Scientist: This site on a DUF1330 domain-containing protein mixes hydrophobic side chains with glutamines, glutamates and polar backbone. A binder has to cover the former without stranding the latter away from water. Our candidate is a nanobody, with each chain numbered sequentially rather than by an antibody scheme.

The target is: MPKGYWVSVYRTISDPEKLAAYNKLARQAVQPWGGRTLVRGGRVVAHDAGIAERTVLVEFDSFEQAVAARESAAYQEALVALSDGVERDFRIVEGID

The starting nanobody is: QVQLQQSGGGLVQAGGSLRLSCAASGRTSSRLDIGWFRQAPGKEREFVGGITAIGSITTYADSVRGRFTISRDDAKATVYLQMNSLKPEDTAVYYCATTVFDRDSGPLNASMIWGQGTQVTVSS

Colleague: All structures and outcomes here are computed rather than measured, so real binding may differ. Each variant is compared with the template, the best design so far.

Scientist: Binder I51, in CDR2, grazes target W33. Does I51F help, hurt or make no difference?

Colleague: It is predicted to hurt badly, leaving no reliable binding pose. The ring may disturb CDR2, but so faint a contact explains little.

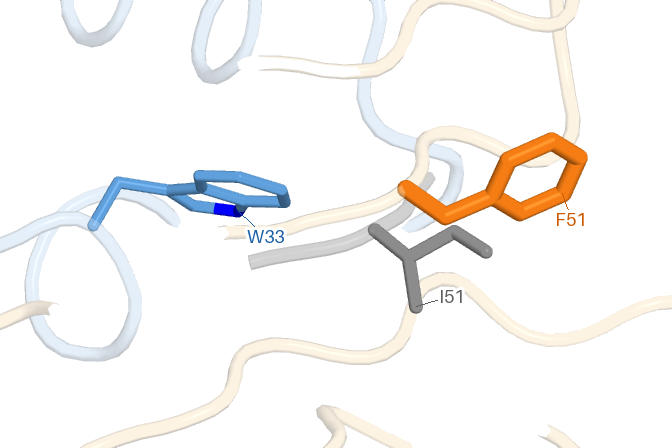
I51F near target W33, with the old side chain gray, the new one orange and target residues blue. The close-ups each come from a single predicted structure, whose polar contacts are dashed; the text counts only contacts that most of the models share.

Scientist: Binder T52 rests against target W33, A68 and E71. Does T52I gain or lose affinity?

Colleague: It loses a great deal of predicted affinity, and its placement becomes uncertain. Isoleucine may be too bulky here, or the hydroxyl may matter.

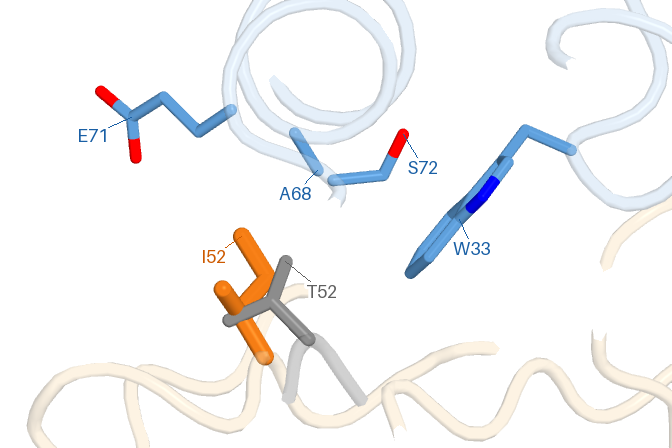
T52I with target W33, A68, E71 and S72.

Scientist: Binder D102, in CDR3, has no lasting target contact. Which way does D102E move binding?

Colleague: Upward in the prediction, so it joins the template. E102 makes no lasting contact either, and binder R103 loses its salt bridge to target E77. The contacts don't explain the gain.

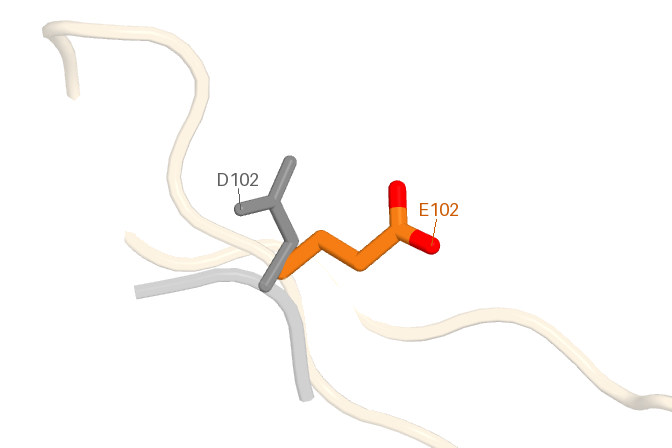
D102E, with no target residue close enough to draw.

Scientist: Binder L108 lies against target L25. How do you rate L108F?

Colleague: It hurts modelled binding severely, and no dependable complex emerges. Both side chains are hydrophobic, so the ring's size or shape is the likely problem.

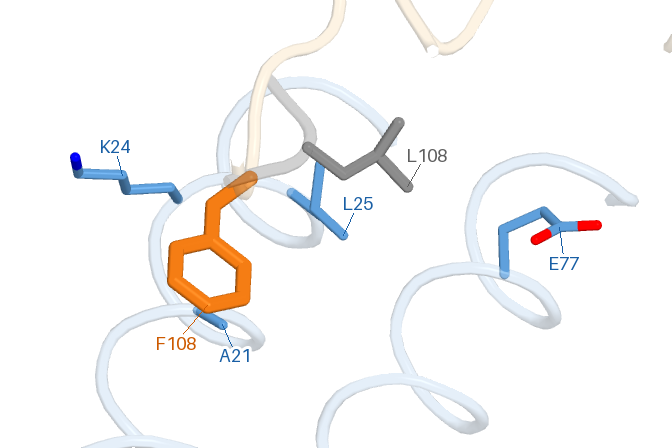
L108F with target A21, K24, L25 and E77.

Scientist: Binder I57 touches target E71, while binder A110 meets target L25 and Q28. Is affinity gained or lost with I57T/A110W?

Colleague: A large loss is predicted, with no clear pose. Tryptophan could crowd the target helix and threonine could weaken packing, but their effects can't be separated.

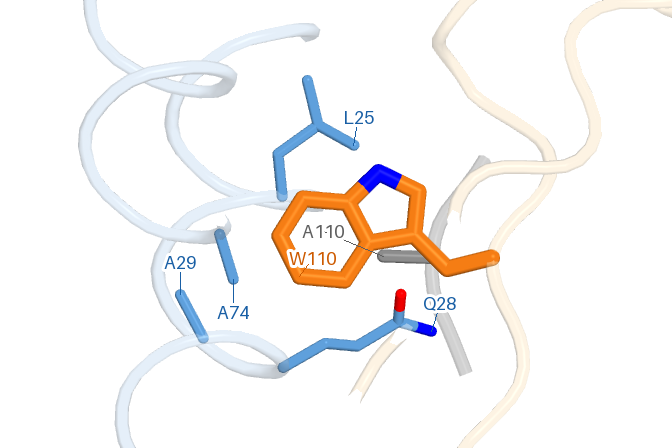
A110W with target L25, Q28, A29 and A74.

Scientist: Binder L108 contacts target L25, and binder M112 lies on target Q31 and P32. Where does L108V/M112E take binding?

Colleague: Steeply downward, the prediction says, without a settled pose. Valine shortens a hydrophobic contact and glutamate puts charge beside a proline; either could be responsible.

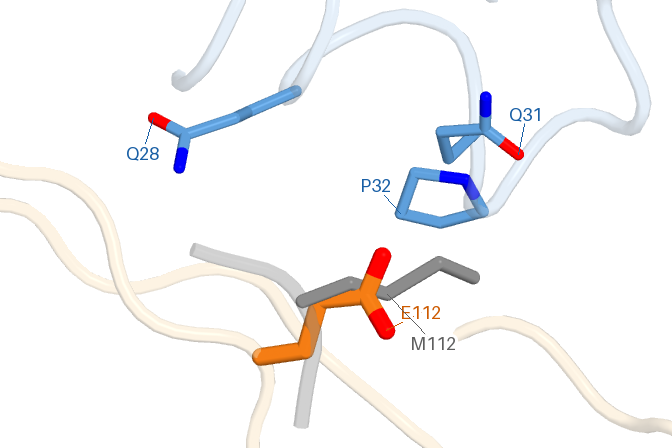
M112E with target Q28, Q31 and P32.

Scientist: Rate A110D, which replaces the alanine against target L25 and Q28.

Colleague: It is expected to hurt greatly. The nanobody can't be placed reliably, perhaps because a carboxylate is costly to bury against leucine where a methyl group fits.

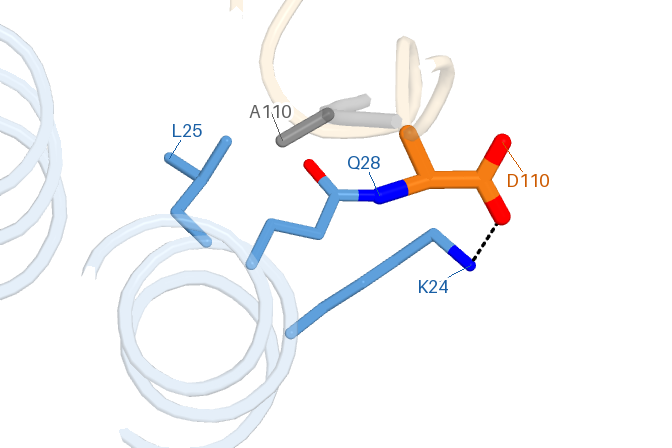
A110D with target K24, L25 and Q28.

Scientist: In the current template, binder T52 leans on target W33. Does T52N gain affinity or lose it?

Colleague: Computed affinity falls sharply, and the pose is unresolved. With both isoleucine and asparagine faring poorly, threonine's compact shape may matter more than polarity alone.

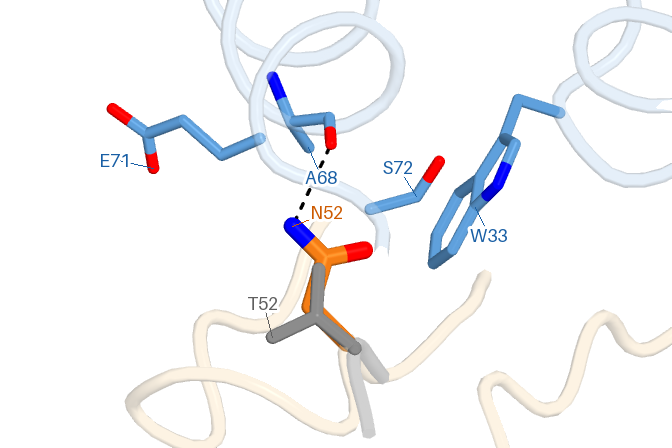
T52N with target W33, A68, E71 and S72.

Scientist: Binder G35, in CDR1, just reaches target P32. In which direction does G35R shift binding?

Colleague: Far downward in the model, with no trustworthy pose. There is probably too little room for a long, charged side chain.

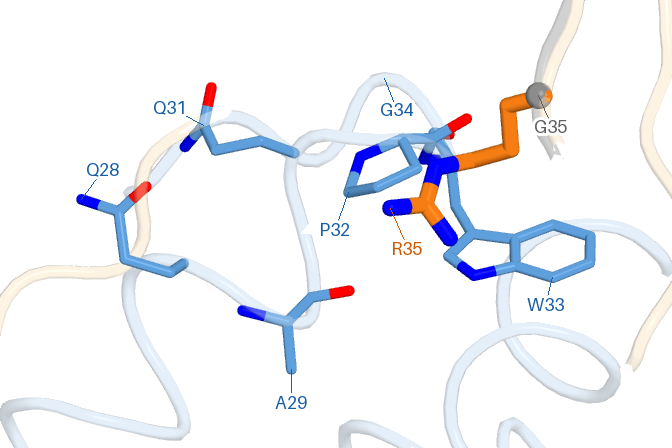
G35R laid onto the earlier design's pose, with target Q28, P32 and W33 among its neighbours.

Scientist: Binder T59 sits against target W33 and Q65. Is T59H helpful, harmful or neutral?

Colleague: Very harmful to predicted binding. No convincing complex forms, which suggests that a ring fits poorly in the space threonine fills.

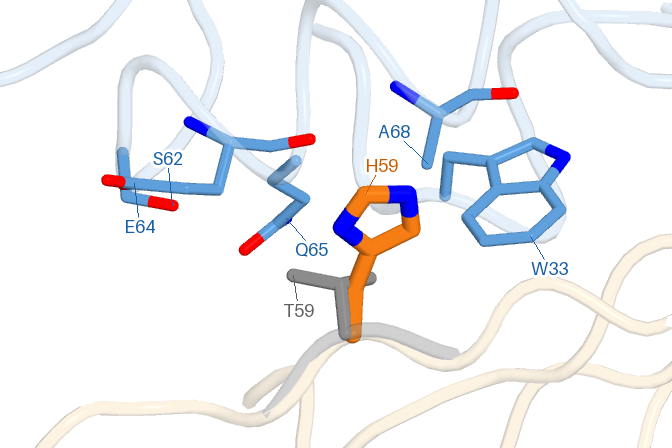
T59H laid onto the earlier design's pose, near target W33, E64, Q65 and A68.

Scientist: Binder G50 brushes target W33. Tell me whether G50S gains or loses affinity.

Colleague: It is predicted to lose heavily, and its position on the target is unclear. Even serine may crowd the tryptophan or the nanobody's own residues.

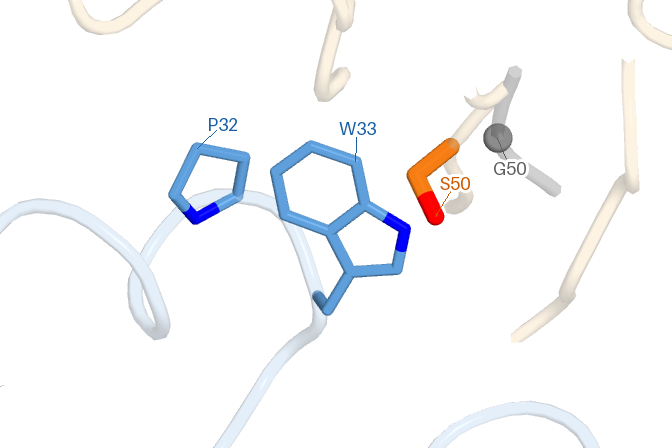
G50S with target P32 and W33.

Scientist: Binder S111 lightly touches target Q28. Which way does binding go with S111E?

Colleague: Downward, as computed. E111 still only skims Q28, while binder T59 gains a hydrogen bond to the backbone of target Q65. Negative charge may be unwelcome here, but the contacts don't account for the loss.

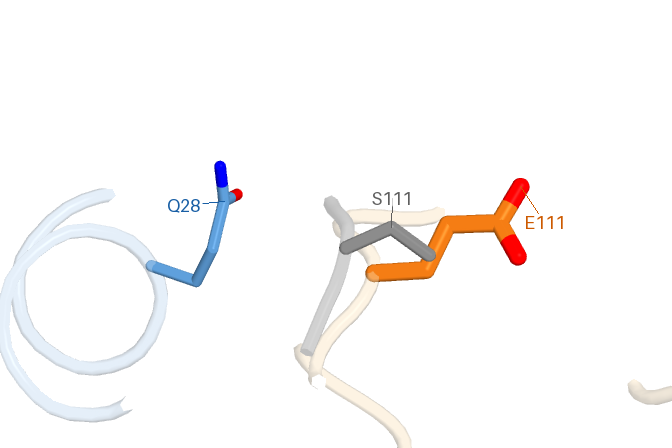
S111E with target Q28.

Scientist: S56D/S111K changes that same serine near target Q28, plus binder S56, which has no regular partner. Your rating?

Colleague: It helps predicted binding, and both mutations enter the template. D56 still lacks a partner and K111 only grazes Q28. Since glutamate at 111 does worse, charge may play a part, but neither mutation can be credited alone.

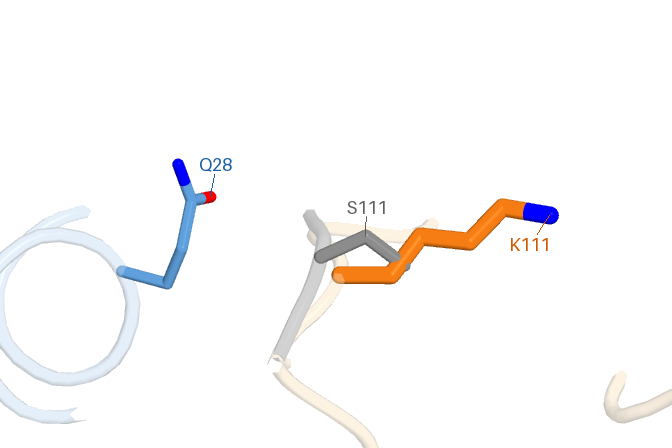
S111K with target Q28.

Scientist: Binder D33 nestles against target S72 and A73 and hydrogen-bonds to the backbone of A73 and A74. Does D33N raise or lower affinity?

Colleague: It lowers expected affinity drastically, leaving no reliable pose. Aspartate can accept hydrogen bonds from backbone NH groups through both oxygens. Asparagine swaps one for a donor and removes the charge, probably spoiling that match.

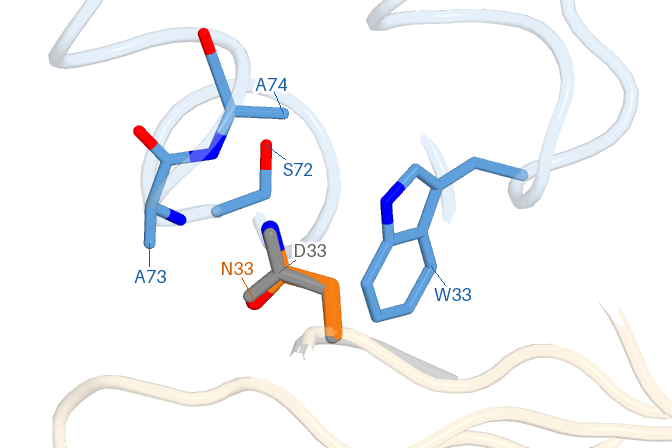
D33N laid onto the earlier design's pose, with target W33, S72, A73 and A74.

Scientist: Binder M112 lies along target Q31 and P32. What direction does binding take with M112N?

Colleague: Strongly upward in the prediction, and the template takes it on. N112 keeps both contacts, adds packing against target Q28, and hydrogen-bonds to that glutamine's side chain and backbone. Binder T52 also regains contact with target E71. The short, neutral amide probably satisfies polar groups that methionine cannot.

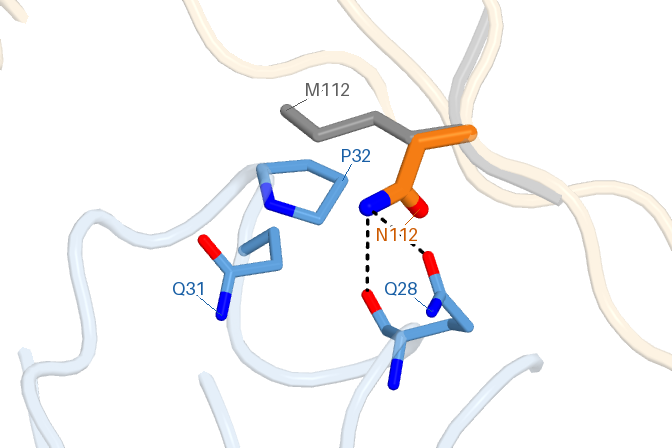
M112N with target Q28, Q31 and P32.

Scientist: Rate G50M, at the glycine that skims target W33.

Colleague: It hurts considerably in the model, and no pose is dependable. Together with the serine result, this suggests there is little room for a side chain.

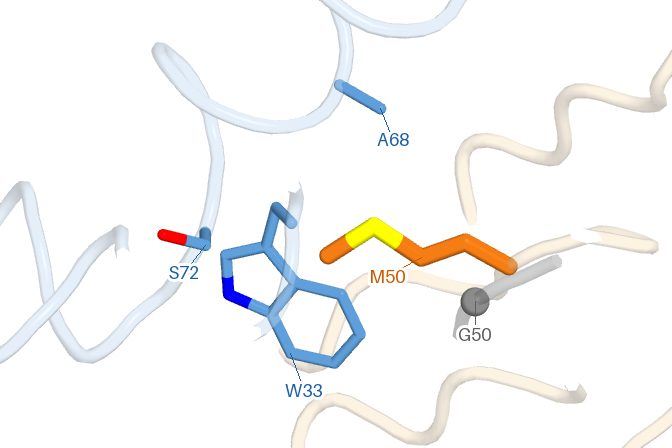
G50M with target W33, A68 and S72.

Scientist: Binder G35 grazes target P32. Binder T99 touches target Q28, A29 and A74 and hydrogen-bonds to the Q28 backbone. Does G35F/T99I gain or lose affinity?

Colleague: It loses much of its predicted affinity. F35 meets target P32 and W33, while I99 touches only Q28, without the hydrogen bond. Binder T52 and I57 gain contact with target A68, and binder R65 with target M1. Binder F37, T52 and I54 part from target G34, E71 and A73, respectively. Added bulk may shift the interface, or the missing hydroxyl may be costly; neither is isolated.

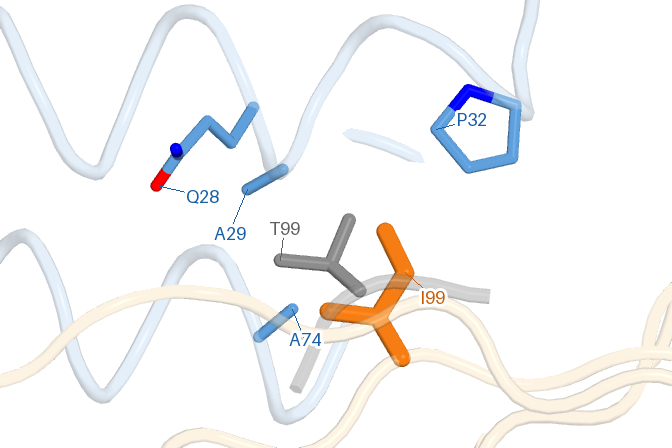
T99I with target Q28, A29, P32 and A74.

Scientist: Binder T59 now contacts target W33, Q65 and A68. Which way does T59Y send binding?

Colleague: Sharply downward, as modelled. Y59 touches target E64 and A68 but leaves W33 and Q65. Binder T52 loses target S72, binder I57 loses target E71, and binder N112 trades packing against target Q31 for a hydrogen bond. As with histidine, the ring seems too large for close packing.

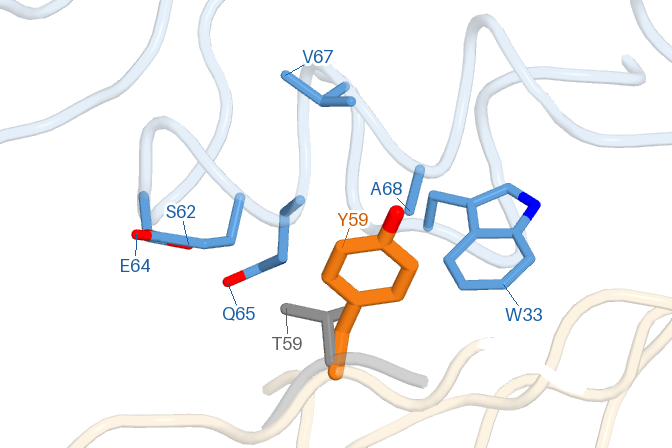
T59Y near target W33, E64, Q65 and A68.

Scientist: Binder N109 makes glancing contact with target K24 and L25. Does N109D help, hurt or neither?

Colleague: Neither; predicted binding is about the same, so the template stays. D109 rests against K24 and forms a salt bridge with it, but the cost of taking both charges partly out of water may cancel the benefit.

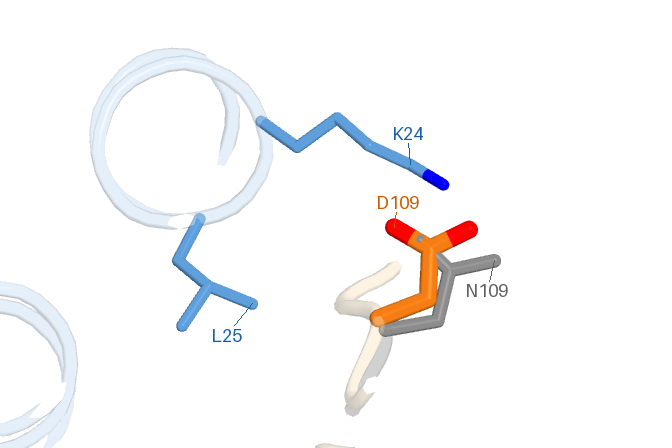
N109D with target K24 and L25.

Scientist: Which design is best overall?

Colleague: The one carrying S56D/D102E/S111K/M112N. It is predicted to bind far better than the starting nanobody, with a confidently modelled interface.

Its sequence is: QVQLQQSGGGLVQAGGSLRLSCAASGRTSSRLDIGWFRQAPGKEREFVGGITAIGDITTYADSVRGRFTISRDDAKATVYLQMNSLKPEDTAVYYCATTVFERDSGPLNAKNIWGQGTQVTVSS

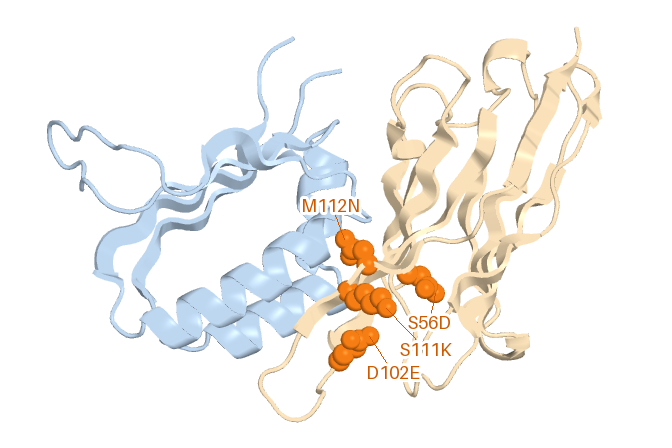
The whole final complex, with the target pale blue, the binder pale orange and side chains that differ from the start as orange spheres.

Scientist: So what does this target want from a binder?

Colleague: The predictions favor compact polar groups that pair with its backbone: aspartate at binder 33 for target A73 and A74, and threonine at 99 and asparagine at 112 for target Q28. The evidence is clearest at 33 and 112, where single mutations have large effects.

Around target P32 and W33, they favor keeping the binder's glycines at 35 and 50 and threonines at 52 and 59, with isoleucine at 51. Binder F37 and F47 supply aromatic packing there, though neither is varied. Target L25 is covered by binder F101, L108 and A110, a nonpolar patch that seems to need a close fit.

At the margins, the predictions favor glutamate at binder 102 and the D56/K111 pair, for reasons the contacts leave open, while an extra salt bridge from 109 brings no clear gain. They argue against added bulk around target P32 and W33, a phenylalanine at binder 108, negative charge at 110 or 111, and replacing the carboxylate at 33 with an amide.